Side-chain changes in a minibinder against a Rhizobium protein

The target was a cyclic nucleotide-binding domain-containing protein from Rhizobium, or possibly one domain of it.

Target sequence: MSLKSDIDLLSRVPLFRGMNDEQLRLLAFGADKRQLTRGHTLFTPGTRVSTAFVVASGAIGLATPTRQGNRRLEDAGPGSLLCELALISEHECSLTAVAVEDSEVLQVTRSLFSRLMEEFPQVAVVLDQRIRDNLNRMIGELSRIETKFNS

Starting minibinder, 92 residues: MKKILKKIKTFMEENGFEDVDADSFTDESEEKIKKIFESANEMAEEVMEEVEEEEDDDDDDDDDMIVALVRMAQALLRMVRLGFLLRELKSQ

Predicted starting complex, target first:
């Protein structure tokens, strides 16, 4: 994958929407590319991580633990961001993530993200607005589901 | 299945999702945010356990909708936590 394609990928991540080319270029330069063969486990519950993952290609299957085993959730495809809390704070994973096909992920470490915000202080303002927009959207979606419960 | 949906609805009502917007969550105290996070984790565990117990019947579409709802609530909570952490960094 080229740097240009990595920048384009990162621009499609909803949390990173609104970042300019310089900011996305810093992330793309500093991110570690990681190849995953089909069946490779990226993380399991209890794994402590200091990196978020952006799926660049392929698909990562997510599963949640239950008393009776792992329950499969949706697959994360290109443009998906996993473990986003690790961008700001050490994060303990609560899911199992396994490559369901040969995949590539970009690792965006907490130190890289900290460097981004130090270099470009306006990133914090942009992120705050993205977080607010996402919260409003999610609350709206939950309200629609609530209406279905009342019928 | 209706019991699981009612539990999710009760959780949303008890935590104010029907009456708040994004500014309400980002202005909440750390104590309230922790309480909401703990309640969401407890609800998610209960819902996933009940889905496992009911999977001996043919109703996979309802199970998929309930799992999606739990994941949406968990995603909302992660976004609330991210906003809180970001504001802590900006206040330094």
């Amino acid at each position: 994958m080229s740097l240009k394609s990595d920048i384009d990928l990162l621009s499609r991540v909803p949390l990173f929407r609104g970042m300019n080319d310089e900011q996305l270029r810093l992330l793309a330069f500093g991110a570690d590319k990681r190849q995953l063969t089909r069946g490779h486990t990226l993380f399991t519950p209890g794994t402590r991580v200091s990196t978020a993952f952006v799926v660049a290609s392929g698909a990562i299957g997510l599963a949640t633990p239950t008393r009776q085993g792992n329950r499969r959730l949706e697959d994360a495809g290109p443009g998906s961001l996993l473990c986003e809390l690790a961008l700001i704070s050490e994060h303990e994973c609560s899911l199992t993530a396994v490559a369901v096909e040969d995949s590539e992920v970009l690792q965006v470490t907490r130190s890289l993200f900290s460097r981004l915000m130090e270099e470009f202080p306006q990133v914090a303002v942009v992120l705050d607005q993205r977080i607010r927009d996402n919260l409003n959207r999610m609350i709206g979606e939950l309200s629609r589901i609530e209406t279905k419960f009342n019928s | 299945m209706k019991k699981i949906l009612k539990k999710i609805k009760t959780f949303m009502e008890e935590n104010g999702f029907e009456d708040v917007d994004a500014d309400s969550f980002t202005d909440e105290s750390e104590e309230k945010i922790k309480k909401i996070f703990e309640s969401a984790n407890e609800m998610a565990e209960e819902v996933m356990e009940e889905v496992e117990e009911e999977e001996d019947d043919d109703d996979d579409d309802d199970d998929d909708m309930i799992v999606a709802l739990v994941r949406m609530a968990q995603a909302l909570l992660r976004m609330v936590r991210l906003g809180f952490l970001l504001r802590e960094l900006k206040s330094q």

The target's site included a largely hydrophobic helical stretch from A124 to F149, a helical patch around E84 to I88, and a more polar region of strands and a loop from T64 to E74.

None of these binders was made or tested, so all structures and outcomes are predictions. Each trial modified the best design so far, called the incumbent, and was compared with it.

1. E18K reversed the charge of a binder loop glutamate that lay near the target's like-charged E146. The predicted effect on binding was essentially none, and the starting design remained the incumbent. The lysine formed a salt bridge with E146, but binder F25 lost contact with target I139, which may have offset the gain.

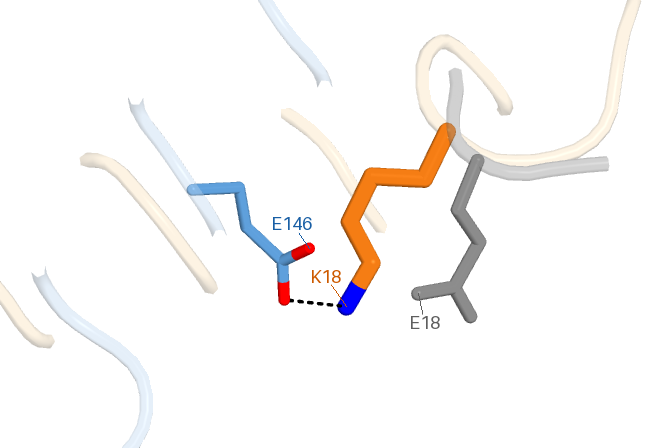
E18K beside target E146, with the old side chain gray, the new one orange and the target residue blue. In every panel, a dashed line is a polar contact in that particular model; the discussion ignores those that don't recur across predictions.

2. M79S+L82Q altered the binder's third helix, where M79 touched target I131, N134, L135 and M138, and L82 touched target L15, L85, I88 and I131. The variant was predicted to bind worse and was dropped. It could not be placed reliably on the target. Polar side chains probably suited this hydrophobic surface poorly, though neither change could be blamed alone.

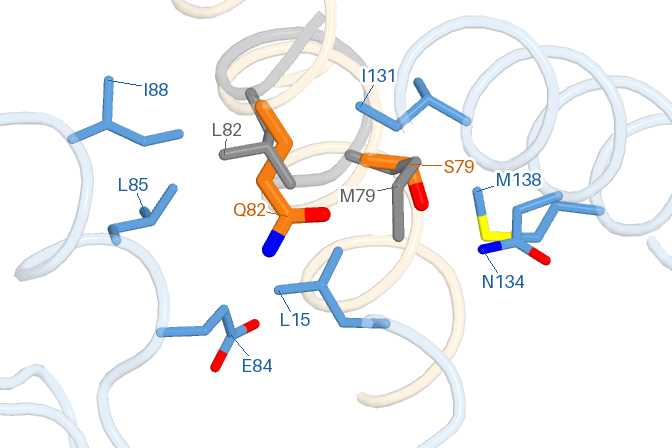
M79S+L82Q with target L15, E84, L85, I88, I131, N134 and M138.

3. V67N replaced a valine in the binder's third helix that rested against target R71. With this change, modelled binding strengthened, and the variant became the incumbent. The asparagine hydrogen-bonded to the target's R71 and R72 backbone and touched its L73. An amide can both donate and accept hydrogen bonds, which probably suited this strand better than valine's hydrocarbon.

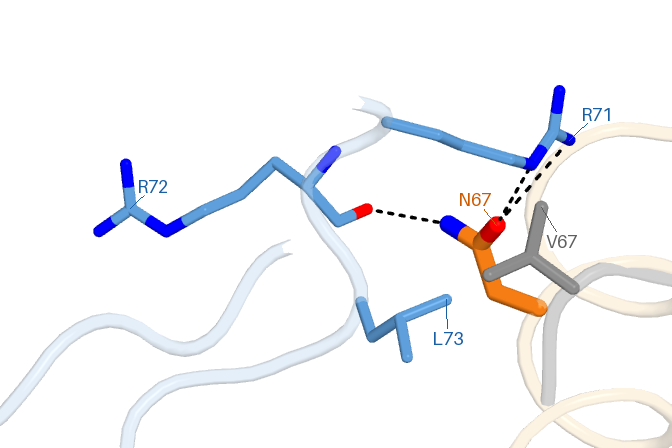
V67N with target R71, R72 and L73.

4. R71K changed the binder's own R71, in the third helix, which lay against target L73 and E74, hydrogen-bonding to the backbone of the first and forming a salt bridge with the second. For predicted binding, the change was very harmful, and it was rejected. No dependable complex emerged. Positive charge was evidently insufficient here, and lysine may have fitted less well against the strand.

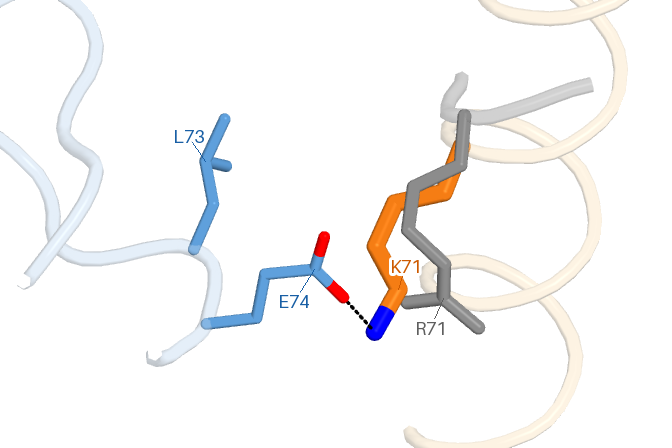
Binder R71K with target L73 and E74.

5. L89S replaced a leucine near the end of the binder's third helix that contacted target I88 and M117. The variant performed far worse than the incumbent in the predictions and was discarded. Its position on the target was uncertain. Small, polar serine probably could not cover the hydrophobic patch that leucine had buried.

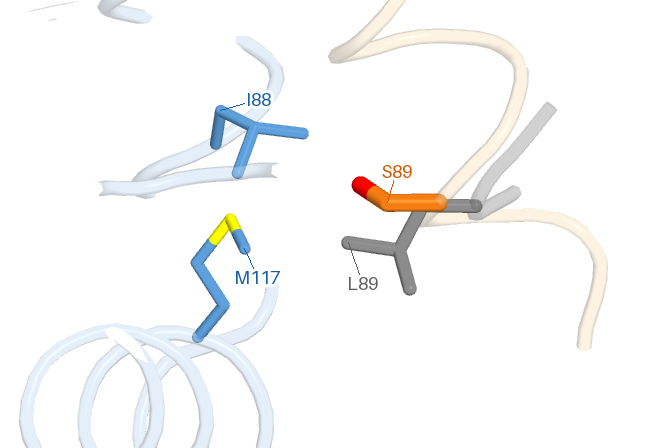
L89S with target I88 and M117.

6. L76A shortened a leucine in the middle of the binder's third helix that leaned on target M138. Predicted binding fell steeply, so leucine stayed. There was no trustworthy arrangement to inspect, but cutting the side chain to a methyl group plausibly left a gap in the hydrophobic centre of the interface.

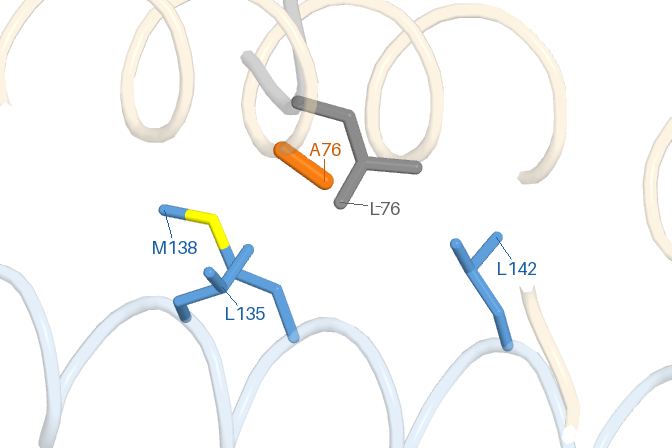
L76A with target L135, M138 and L142.

7. E55Q neutralized a glutamate in the binder's second helix that hydrogen-bonded to target T66, touched target T66 and Q68, and formed a salt bridge with target R71. The variant was expected to bind far worse and was set aside. No binding geometry could be assigned with confidence. Glutamine has nearly the same shape, which suggested that the charge facing the arginine mattered.

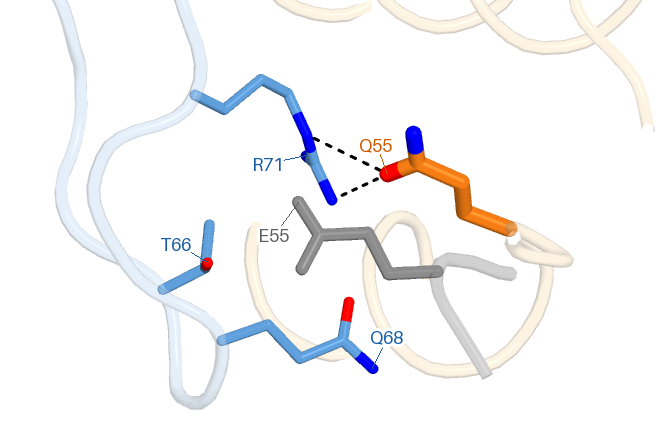
E55Q with target T66, Q68 and R71.

8. F17V+E52Q changed two binder residues. F17, in a loop, touched target I139, while E52, in the second helix, touched target T66 and R67, holding the latter through a salt bridge and a hydrogen bond to its backbone. With both changes applied, computed binding weakened, and neither was kept. V17 and Q52 retained the same neighbours, but both polar links to R67 disappeared. That loss was a likely cause, although the smaller loop residue may have contributed.

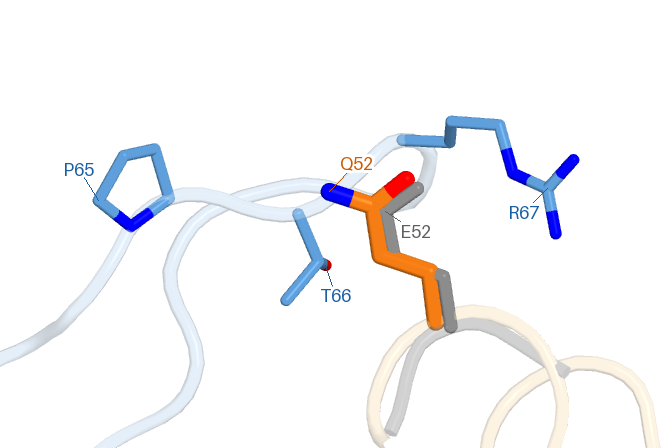
E52Q with target P65, T66 and R67.

9. E55D removed one methylene from the binder glutamate that engaged target T66, Q68 and R71. The change was severely detrimental to predicted binding and was not retained. The complex could not be modelled reliably. Since aspartate preserves the charge, the position apparently needed glutamate's reach as well.

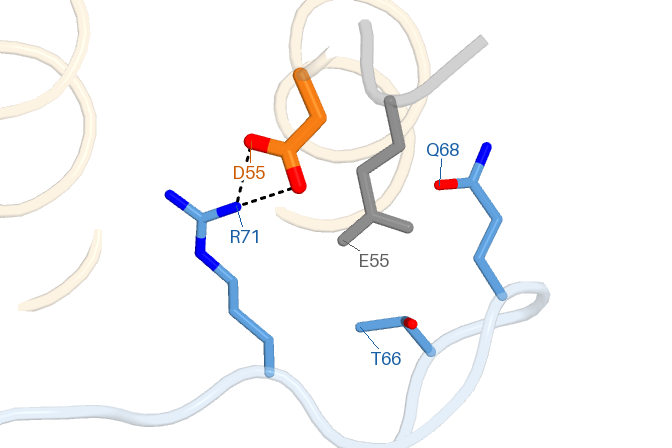
E55D with target T66, Q68 and R71.

10. D63L replaced an aspartate early in the binder's third helix that formed a salt bridge with target R71. Against the target, the variant was predicted to perform worse than the incumbent, which stood. Leucine found no lasting partner, and binder L5 and I8 lost contact with target L142. Removing an acidic partner of the arginine probably accounted for part of the decline.

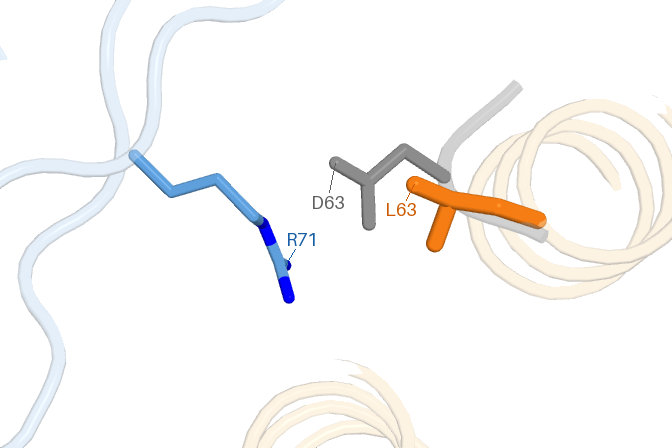
D63L with target R71.

11. T26Q+L85F changed the binder's loop residue T26, which hydrogen-bonded to target D128 and R132, and its third-helix L85, which touched target I88 and S89. Expected binding went sharply downward, and the pair was rejected. No convincing placement was found. The ring may have crowded the target, or the longer glutamine may have disrupted the hydrogen bonds, but the trial could not separate these possibilities.

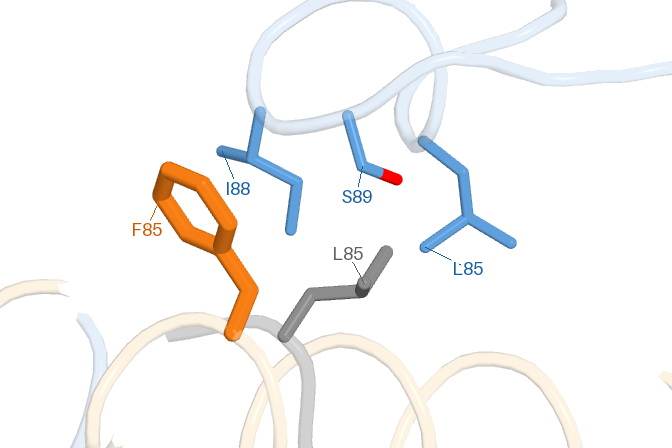
Binder L85F with the target's own L85, I88 and S89.

12. K2V replaced a lysine at the start of the binder's first helix that lay against target F149. The variant was predicted to bind much worse, so lysine remained. The bound arrangement was unresolved. Valine is short and branched, and perhaps it could not reach the ring or sat poorly in the helix, though the contact alone hardly explained so large an effect.

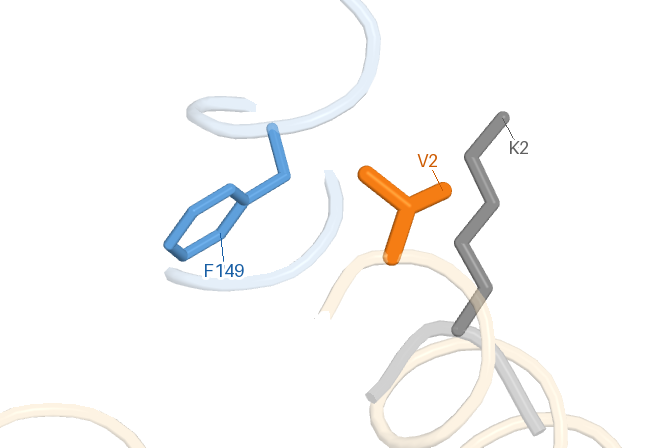
K2V with target F149.

13. A22E+G83L enlarged two small binder residues. A22, in a loop, only grazed target R132 and N136, and G83, in the third helix, scarcely reached target I131. When the pair was applied, predicted binding strengthened greatly, and this design, still carrying V67N, became the incumbent. L83 nestled against target I131 and R132, whereas E22 merely brushed R132. Binder V20 also gained contacts with target R132, L135 and N136, while binder T26 lost its hydrogen bonds to the target. Leucine plausibly filled empty space and steadied the helix, but the loop shifted its contacts too, and neither change was tried alone.

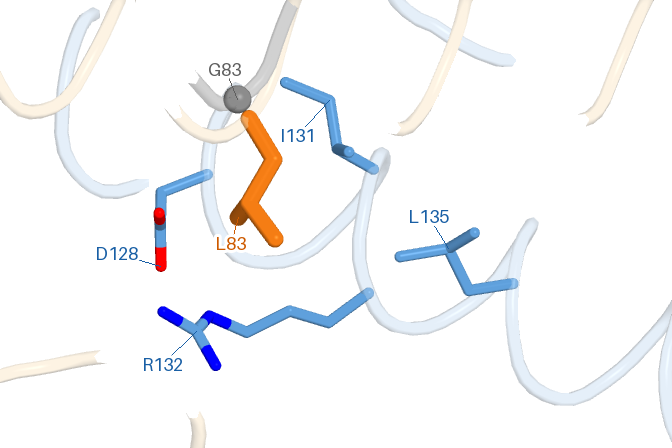
G83L with target D128, I131, R132 and L135.

14. L82F put an aromatic ring in place of the binder's third-helix leucine, which now touched target L85 and I131. For modelled binding, the change was harmful, and it was dropped. Phenylalanine kept those neighbours and also reached target L15, E84 and I88. The wider contact did not explain the decline, although the ring may have been too bulky to fit comfortably.

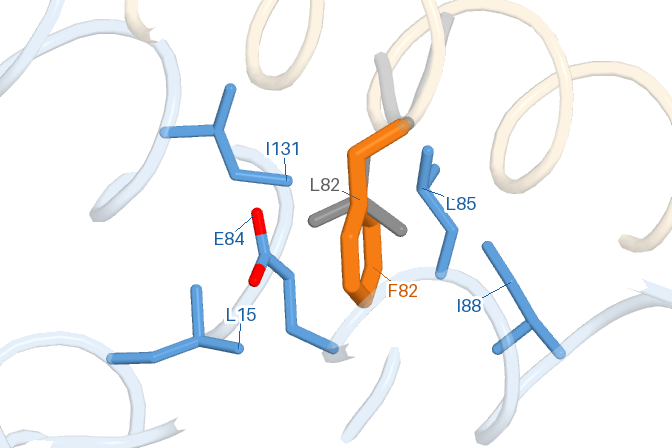
L82F with target L15, E84, L85, I88 and I131.

15. L82M gave the same binder position, beside target L85 and I131, a longer, flexible side chain. The variant fell below the incumbent in predicted performance and was not adopted. Methionine reached the same target residues as phenylalanine, while binder F17 and V20 lost contact with target L135. Together, these trials suggested that leucine's shape mattered more than touching additional residues.

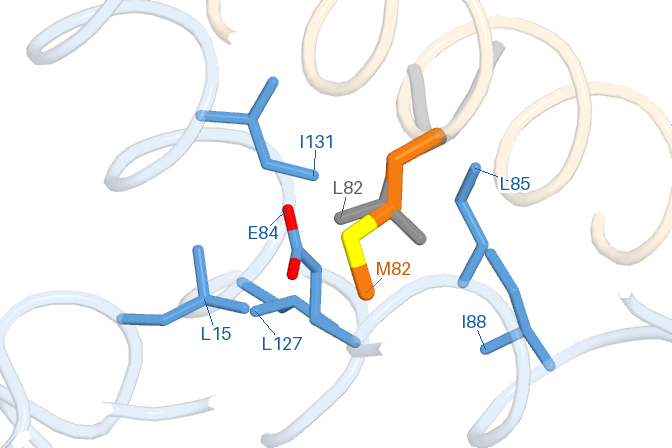
L82M with target L15, E84, L85, I88, L127 and I131.

16. R71L removed the charge of binder R71, which in this incumbent touched target L73 and E74 and hydrogen-bonded to the L73 backbone, but no longer formed a salt bridge. Predicted binding stayed about level, and the incumbent was retained. Leucine lost the hydrogen bond yet still lay against both residues. Packing therefore seemed more important here than charge, although lysine had been tried in an earlier design, which limited the comparison.

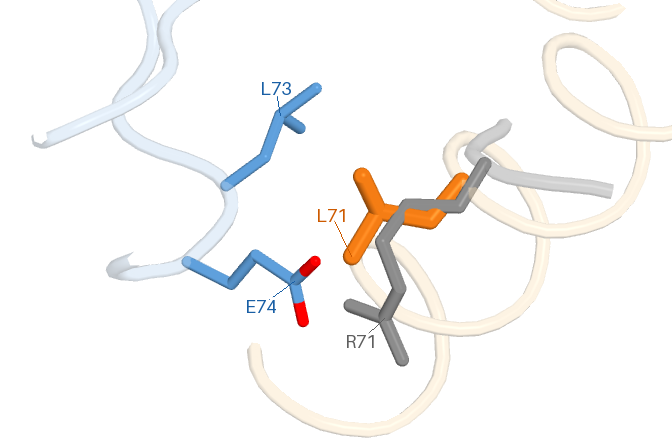
Binder R71L with target L73 and E74.

17. V51G removed a side chain in the binder's second helix that rested on target R71. The variant was computed to bind far worse and was discarded. Glycine made no consistent contact, and binder F17, V20 and D21 lost interactions with the target as well. Both the missing packing and glycine's tendency to loosen helices could have contributed.

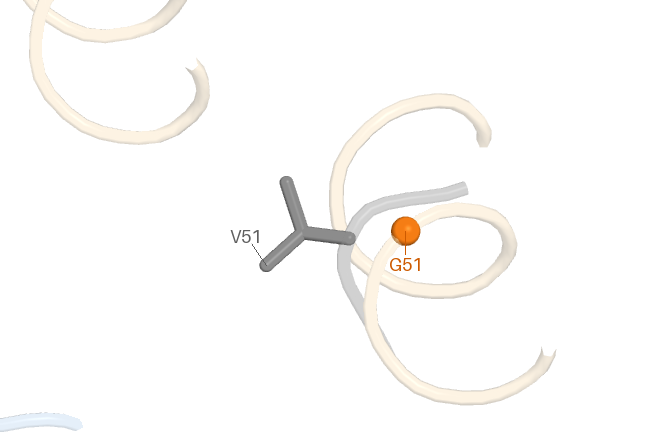
V51G, with the old binder superimposed on the new pose.

18. E55M placed an uncharged, flexible side chain where the binder's glutamate hydrogen-bonded to target T66, touched target Q68 and paired with target R71. With this change, expected binding weakened, so glutamate stayed. Methionine still touched T66 and Q68 but made neither the hydrogen bond nor the salt bridge. All the replacements at this position were consistent with a need for a carboxylate at the proper distance.

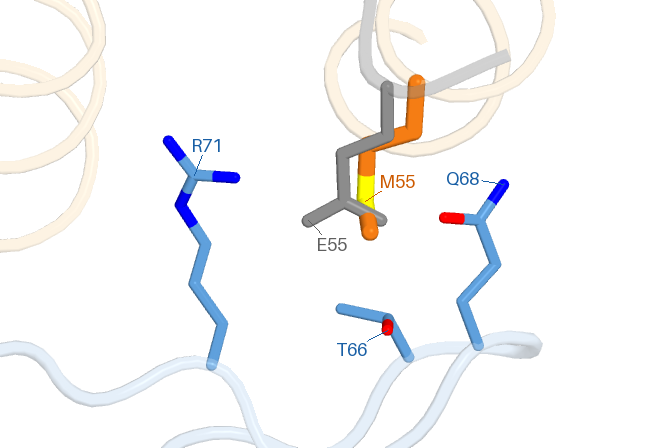
E55M with target T66, Q68 and R71.

The best design overall came from trial 13 and carried A22E+V67N+G83L. It was predicted to bind far better than the starting design, and its interface was modelled with confidence.

Final sequence: MKKILKKIKTFMEENGFEDVDEDSFTDESEEKIKKIFESANEMAEEVMEEVEEEEDDDDDDDDDMINALVRMAQALLRMVRLLFLLRELKSQ

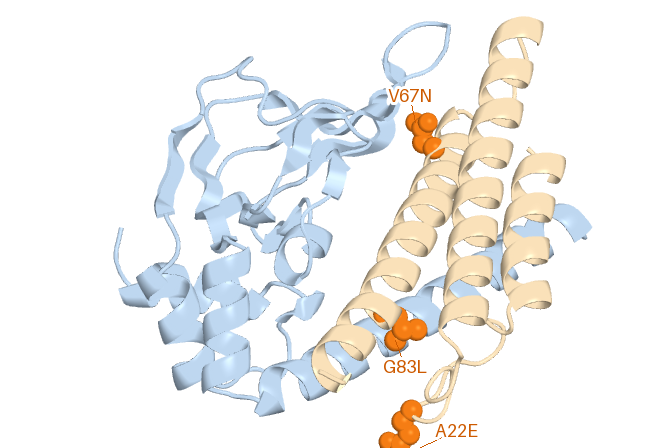
The final complex, with the target pale blue, the binder pale orange and the side chains that differ from the start as orange spheres.

The predictions favored a hydrophobic face on the binder's third helix, with L76, M79, L82, L83 and L89 against the target's helices. Single changes supported leucine at 76, 82 and 89, whereas M79 and L83, like E22, were assessed only in paired changes. Facing the target's strands and loop, they favored binder N67 for hydrogen bonding, V51 for packing, and the acids E55, D63 and probably E52 opposite the target's arginines. Binder position 71 accepted arginine or leucine, and binder K2 was preferred to valine beside target F149.

On the same predicted evidence, the changes to avoid in the binder were shrinking its hydrophobic contact residues or making them polar, neutralizing those acids, shortening E55, placing lysine at 71, and substituting a larger or longer side chain at 82.